# Side-chain substitutions in a minibinder against SycD/LcrH

The target is the type III secretion chaperone SycD/LcrH from Protochlamydia.

Target sequence: MKLKMEILFMKTHRHVDLEKLEEIKRICFLHLLEDGLLSKSSFDLDPEKMTKLYSRAYQLYTAGKFQNAQAIFSLLALVEYNEFNFIYGWASCCLMLKEYEKAAEGYIRCGMLDLKNPLPYFYAADCYLNKQERVSACIALQIVIRRAQLNSQYSEIQKRAEMTLETLMPSQQKTKQPRHHDY

Starting binder: MTEQERTFNLLVSITRRLIKQARSQLADERASANPDPDTIAALEEAIAEGEATLAEGDVSDPASVIALKEIVKYLINTLLKILLDKIDNEPN

Computed backbone of the complex, before any changes:
Amino acid sequence: MKLKMEILFMKTHRHVDLEKLEEIKRICFLHLLEDGLLSKSSFDLDPEKMTKLYSRAYQLYTAGKFQNAQAIFSLLALVEYNEFNFIYGWASCCLMLKEYEKAAEGYIRCGMLDLKNPLPYFYAADCYLNKQERVSACIALQIVIRRAQLNSQYSEIQKRAEMTLETLMPSQQKTKQPRHHDY
Amino acid sequence: MTEQERTFNLLVSITRRLIKQARSQLADERASANPDPDTIAALEEAIAEGEATLAEGDVSDPASVIALKEIVKYLINTLLKILLDKIDNEPN
């Protein structure tokens, strides 16, 4: 029953989609890290130790041990919450474990950390499609297209996002057939 | 929901996830070919402390937030130390 969440939307004086609600929850978590009790200095970790942990998590991921990799990436992301690769690794583990809500949250976080990179939102859209959340998938795909068109290295991702977005439209009408007259 | 209630709920959620991870590592250690009794004892103590802190947690008590922050740090440090020791002691 989603009634309580819908009432919360109305009380914010704005129509806030569920992505923004999940972002608000993540901002609250980041506040805990900024209090200094969960800061990097609390854990006595140096770059060599962080590299060892990251390398082990990556090895576990490639070996298909996604729960074990997820556990390490989760710890790394708690310690270094602004590190793109730790959150991306965690979200990728969540995706492989079919934890689509968590994966989307992580990928959106990654997309906020690297504003020119379309890939996190491409995978967020995949998460939303697996949850059958068409509106959220369309929003993510539009972000993919906007970011991907800024850099030709992403032209294939742009094409995939455009094709997927077109299939999600309620009426797939207005497809221009190739004709010898006006386009 | 107030900022304090939101903080309390997040700390509880993080603590539960860390305890689950510690239990998983404990099971793996107990099943290994050469279980390390110091590792087992550290995980058992961290789990017991975490569960006790959750059981005594009260959203209306400011001391509960402080205790939860401390137990989260303790659990993370315990898990990180065990993982790093395993990495350093592997023949590869």

All structures and binding effects here are computed predictions, not experimental measurements.

## Design 1: Leu18→Lys + Leu79→Val

After Leu18→Lys + Leu79→Val, the binder is predicted to hold the target far more loosely than the starting design, our first baseline. Binder Leu79 rests against target Leu75, which binder Leu18 also grazes, but the variant cannot be placed reliably. Adding a charge and shortening a side chain probably both suit this greasy patch poorly.

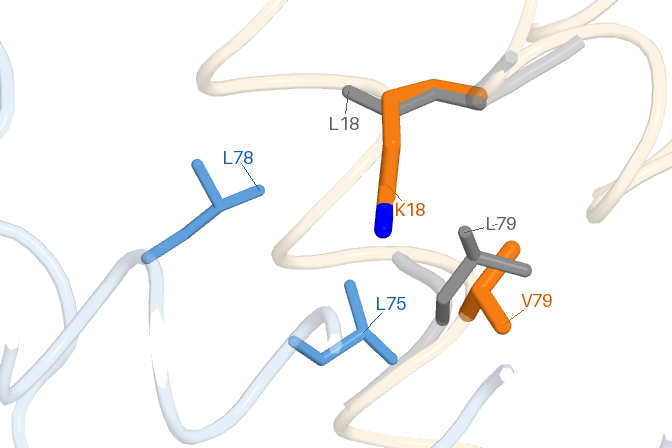
Leu18→Lys + Leu79→Val overlaid on the baseline pose near target Leu75 and Leu78, with old side chains gray, new ones orange and target residues blue. Each close-up shows one of several predicted models, with close polar atoms joined by dashes; the discussion ignores those that don't recur across predictions.

## Design 2: Arg6→Tyr + Thr7→Trp

Arg6→Tyr + Thr7→Trp is expected to weaken the complex. Neither original residue touches the target consistently, and the variant's placement is uncertain, so contacts don't explain the loss.

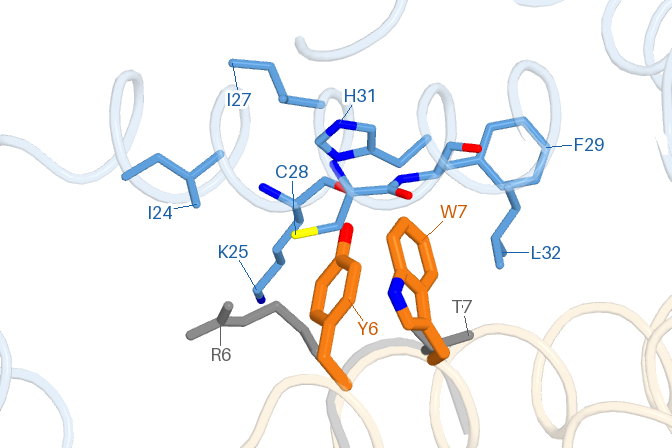
Arg6→Tyr + Thr7→Trp overlaid on the baseline pose near target Ile24, Cys28 and Phe29.

## Design 3: Ile14→Thr + Ile87→Lys

My read on Ile14→Thr + Ile87→Lys: a large loss in predicted affinity. Binder Ile14 normally meets target Leu78, and binder Ile87 lies against target Leu53 and Arg56. No dependable pose emerges, but threonine offers less nonpolar surface, and lysine may repel that arginine.

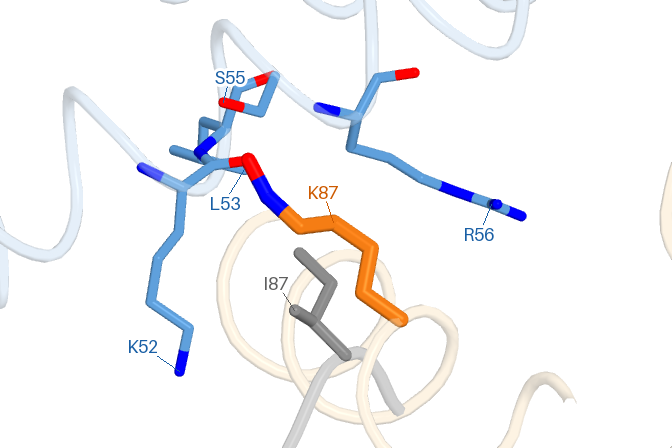
Ile87→Lys beside target Lys52, Leu53 and Arg56.

## Design 4: Lys69→Glu + Leu80→His

With Lys69→Glu + Leu80→His, the modelled grip is much looser than the baseline's. Binder Lys69 forms a salt bridge with target Asp35, while binder Leu80 nestles among target Phe43, Leu45 and Leu75. The variant has no clear binding position. Either reversing the charge or putting a polar ring in that hydrophobic cluster could be responsible.

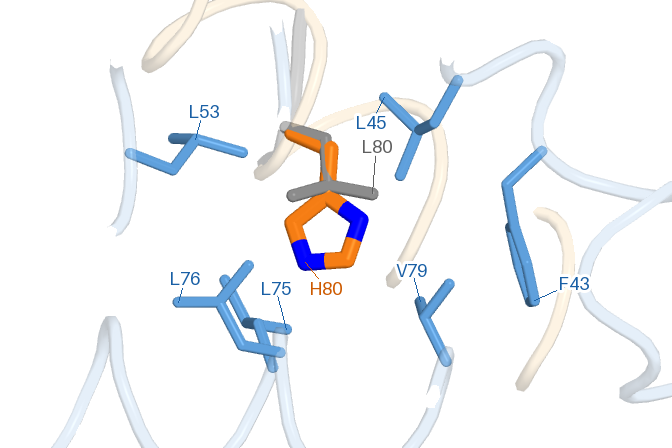
Leu80→His overlaid on the baseline pose among target Phe43, Leu45 and Leu75.

## Design 5: Ile76→Trp + Leu84→Trp

Ile76→Trp + Leu84→Trp is expected to weaken the complex greatly. On the binder's third helix, Ile76 fits against target Phe43 and Leu78, and Leu84 against target Lys49 and Leu53. The tryptophans may be too bulky, though there is no trustworthy pose to check.

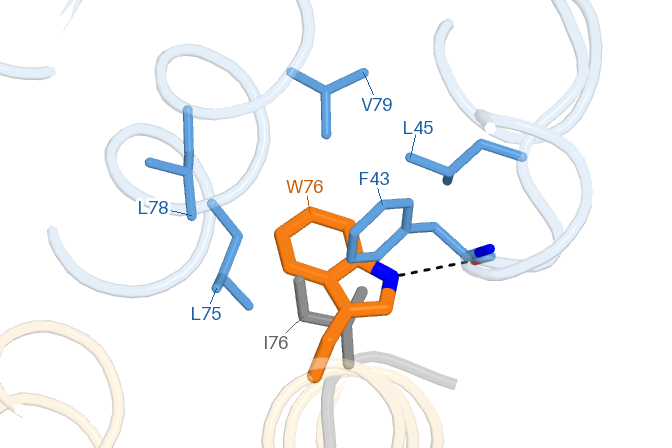
Ile76→Trp near target Phe43, Leu75 and Leu78.

## Design 6: Val12→Ser + Lys69→Leu

Here's my read on Val12→Ser + Lys69→Leu: a large gain in predicted affinity, making this the new baseline. Binder position 12 has no stable target contact either way. Binder Leu69 gives up lysine's contacts with target Asp35 and Leu37 and only brushes Leu38. However, the binder repositions, and its Leu80 now reaches target Leu53. Better overall packing may outweigh the lost salt bridge, though neither substitution is tested alone.

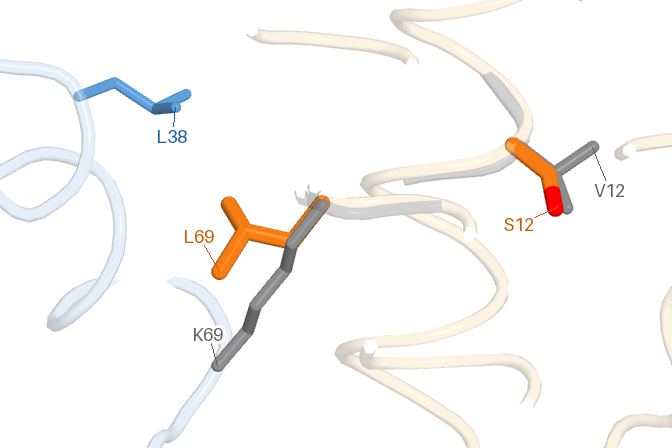
Val12→Ser + Lys69→Leu with target Leu38, the old binder overlaid on the new pose.

## Design 7: Glu70→Tyr + Ile71→Lys

After Glu70→Tyr + Ile71→Lys, the binder is predicted to hold on about as tightly as the baseline, which stays unchanged. Binder position 70 lets go of target Met10, and 71 loses a faint touch on target Ile7. As the pose moves, binder Arg6 settles against target Cys28 and binder Leu69 against target Leu38. The lost contacts seem either dispensable or compensated.

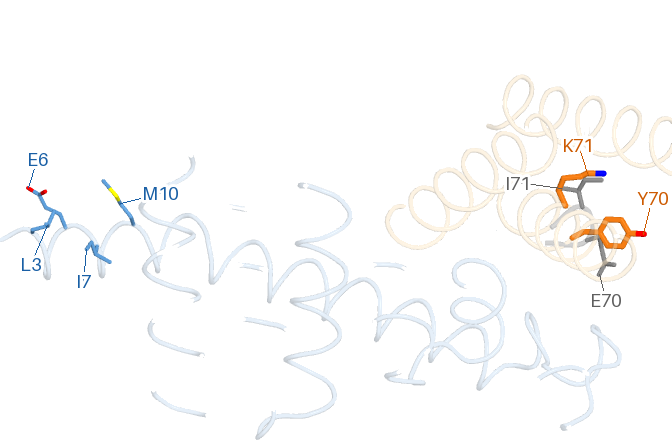
Glu70→Tyr + Ile71→Lys near target Ile7 and Met10.

## Design 8: Leu10→Lys + Tyr74→Lys

Note that Leu10→Lys + Tyr74→Lys is expected to weaken the complex sharply. In the baseline, binder Leu10 contacts target Leu32, and binder Tyr74 contacts target Leu3. Neither lysine finds a lasting partner, and the shifted binder's Gln21 leaves target Leu75. Charged side chains look like poor substitutes against these leucines.

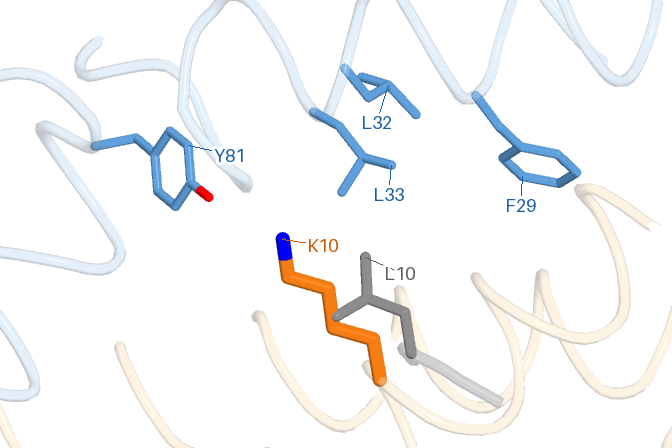
Leu10→Lys near target Phe29 and Leu32.

## Design 9: Leu10→Lys + Ile14→Arg

I read Leu10→Lys + Ile14→Arg as a large loss in computed affinity. Binder position 10 trades packing against target Leu32 for a glancing contact with Glu34. Binder Arg14 still meets target Leu78, as isoleucine does, but holding a charge against a nonpolar surface probably carries a desolvation cost.

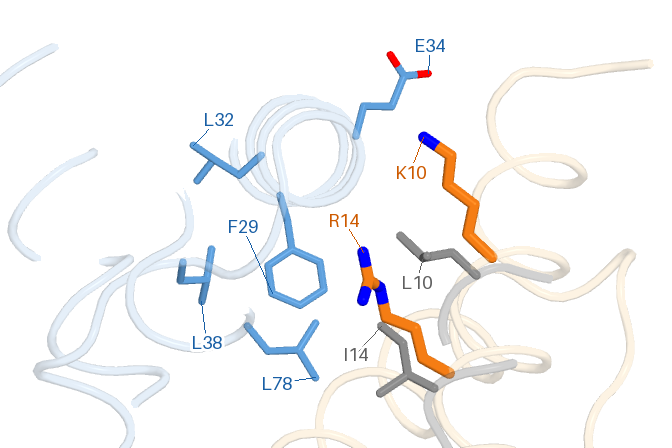
Leu10→Lys + Ile14→Arg near target Leu32, Glu34 and Leu78.

## Design 10: Glu70→Val + Leu84→Ile

After Glu70→Val + Leu84→Ile, the modelled hold is far looser than the baseline's. Binder Val70 loses target Met10, while binder Ile84 keeps target Lys49 and Leu53. The pose changes, separating binder Lys73 from target Phe43 and binder Leu80 from target Leu53. Design 7 tolerates losing the methionine contact, so I suspect shape: both new residues are beta-branched, which can disturb helix packing.

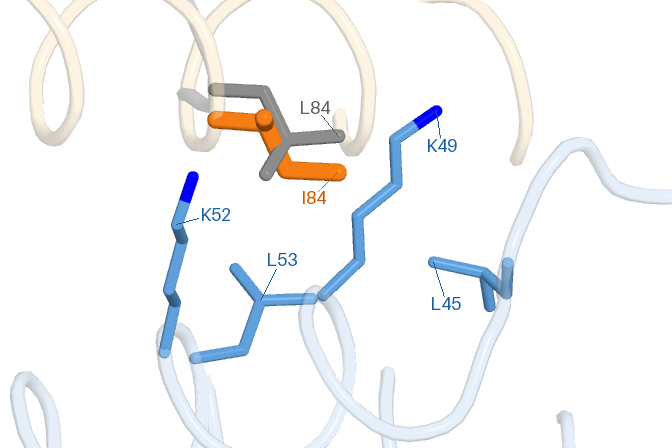
Leu84→Ile beside target Lys49 and Leu53.

## Design 11: Glu3→Arg + Leu69→Gln

Glu3→Arg + Leu69→Gln is expected to leave the complex much weaker. Binder position 3 moves its light touch from target Phe29 to Glu34 and Asp35, and binder position 69 from target Leu38 to Leu37. Those marginal contacts explain little. Perhaps more important, the binder shifts and its Leu80 loses target Leu53.

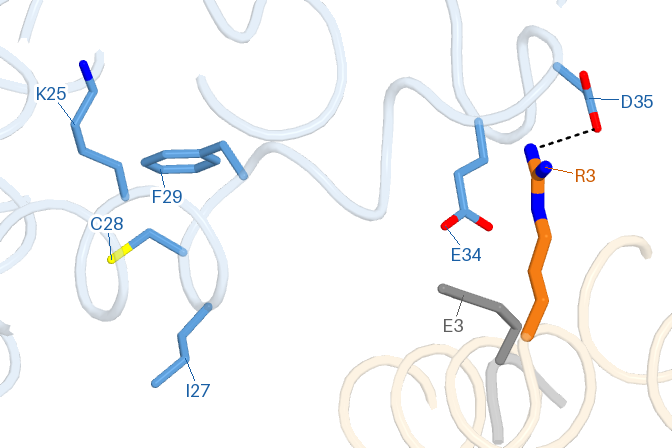
Glu3→Arg near target Phe29, Glu34 and Asp35.

## Design 12: Leu10→Lys + Gln21→Ile

My take on Leu10→Lys + Gln21→Ile: a steep drop in predicted affinity. Binder Lys10 lies against target Glu34 instead of Leu32. Binder Ile21 still touches target Ala71, but loses Leu75 and cannot make glutamine's hydrogen bond to the Ala71 backbone. Binder Leu80 also slips off target Leu53 as the pose moves. Every design containing Lys10 fares badly, so the hydrogen bond's own worth is unclear.

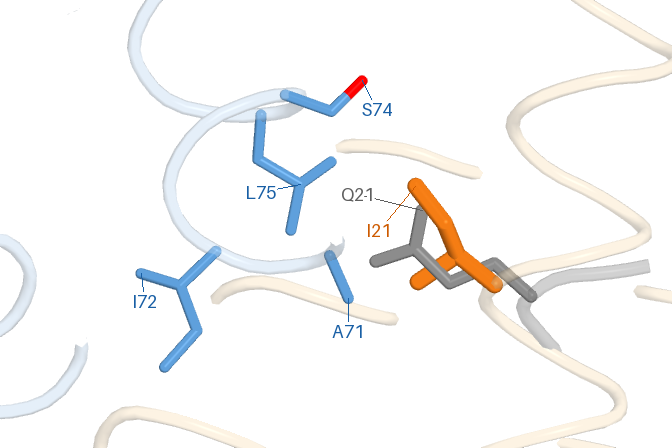
Gln21→Ile beside target Ala71 and Leu75.

## Design 13: Leu10→Phe + Leu84→Asp

With Leu10→Phe + Leu84→Asp, the binder is predicted to hold on far more loosely than the baseline, and no convincing pose appears. Aspartate might seem a good match for target Lys49, but it probably cannot replace leucine's nonpolar packing there and against target Leu53. Phenylalanine's effect near target Leu32 cannot be separated out.

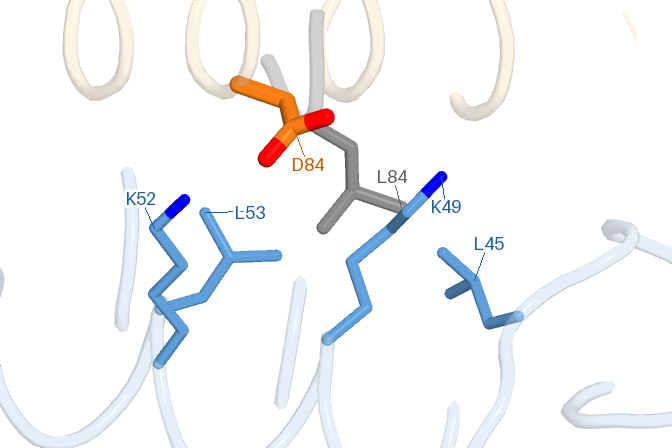
Leu84→Asp near target Lys49, Lys52 and Leu53.

## Design 14: Ala52→Arg + Ile66→Tyr

Ala52→Arg + Ile66→Tyr is expected to strengthen the complex, and both substitutions join the baseline. Binder position 52, on the second helix, has no regular target partner before or after. Binder Ile66 contacts target Ile24, whereas Tyr66 lies against Leu37 in a target loop. The pose adjusts, costing binder Lys73 its contact with target Phe43. Aromatic packing on the loop is a plausible reason for the gain, although the arginine could contribute indirectly.

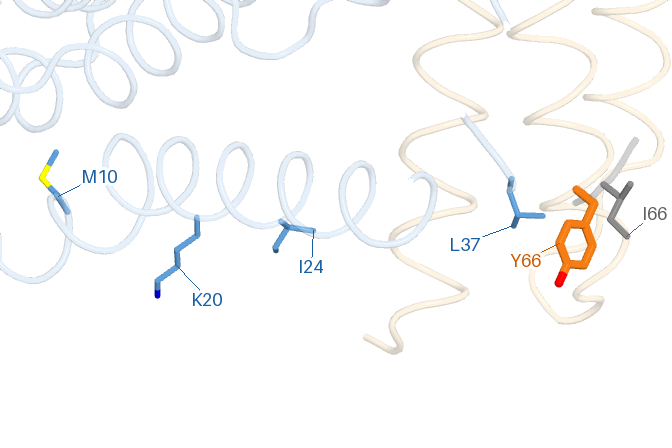
Ile66→Tyr near target Ile24 and Leu37.

## Design 15: Asn77→Met + Leu84→Ala

My read on Asn77→Met + Leu84→Ala: a large loss in modelled affinity. Binder Asn77 hydrogen-bonds to the backbone of target Ser42 and Asp44 and leans on Phe43; methionine keeps none of this. Binder Ala84 hardly reaches target Lys49 and Leu53. Binder Lys73 and Leu83 also lose target Ser42 and Ile72, respectively. Lost hydrogen bonds and thinner packing may both matter.

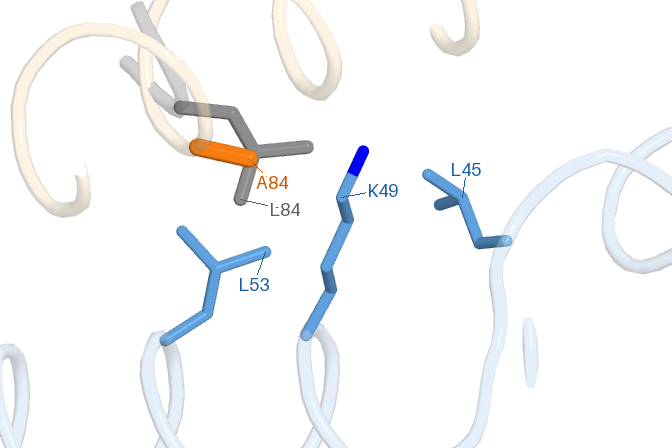
Leu84→Ala near target Leu45, Lys49 and Leu53.

## Design 16: Tyr66→Phe + Lys73→Tyr

After Tyr66→Phe + Lys73→Tyr, the predicted hold is much looser than the baseline's. Binder Tyr73 keeps target Leu38 and Ser42 and adds Phe43, but lysine's hydrogen bond to the target Leu37 backbone disappears. In the altered pose, binder Phe66 and Leu69 also lose that leucine. The added aromatic contact apparently cannot make up for releasing it.

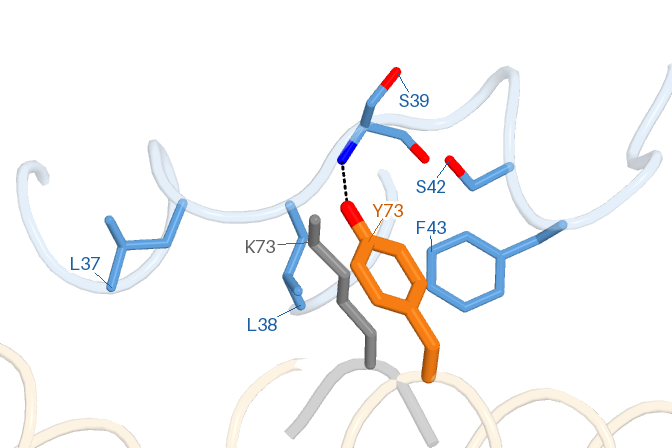
Lys73→Tyr beside target Leu37, Leu38, Ser42 and Phe43.

## What this target wants

Design 14 is the best overall, predicted to bind far better than the start. It carries Val12→Ser + Ala52→Arg + Ile66→Tyr + Lys69→Leu.

Final binder: MTEQERTFNLLSSITRRLIKQARSQLADERASANPDPDTIAALEEAIAEGERTLAEGDVSDPASVYALLEIVKYLINTLLKILLDKIDNEPN

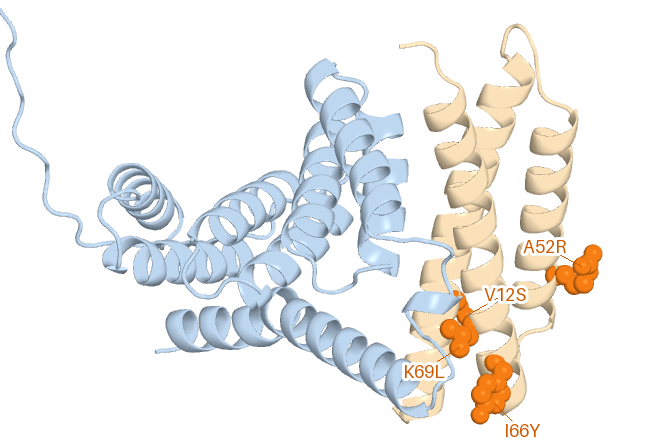
The final complex, with the target pale blue, the binder pale orange and side chains that differ from the start as orange spheres.

The predictions favor a largely hydrophobic face on the binder's first and third helices, though paired substitutions make individual preferences inferences. Binder Leu10, Ile14 and Leu18 cover the patch around target Cys28, Phe29 and Leu78. Binder Ile76, Leu79, Leu80 and Leu83 cover target Phe43, Leu45, Ile72 and Leu75, while binder Leu84 and Ile87 meet target Leu53. Against target Leu37, the favored binder pair is Tyr66 and Leu69.

Polar side chains are favored where they have specific partners. Binder Gln21, Lys73 and Asn77 hydrogen-bond to the target backbone. Binder Asp88 and Glu90, never varied here, form salt bridges with target Lys52 and Arg56.

The predictions argue against charging the hydrophobic face, crowding it with tryptophan, or trading backbone hydrogen bonds for nonpolar bulk. They also favor keeping leucine at binder position 84, since every design that replaces it, even with isoleucine, fares far worse.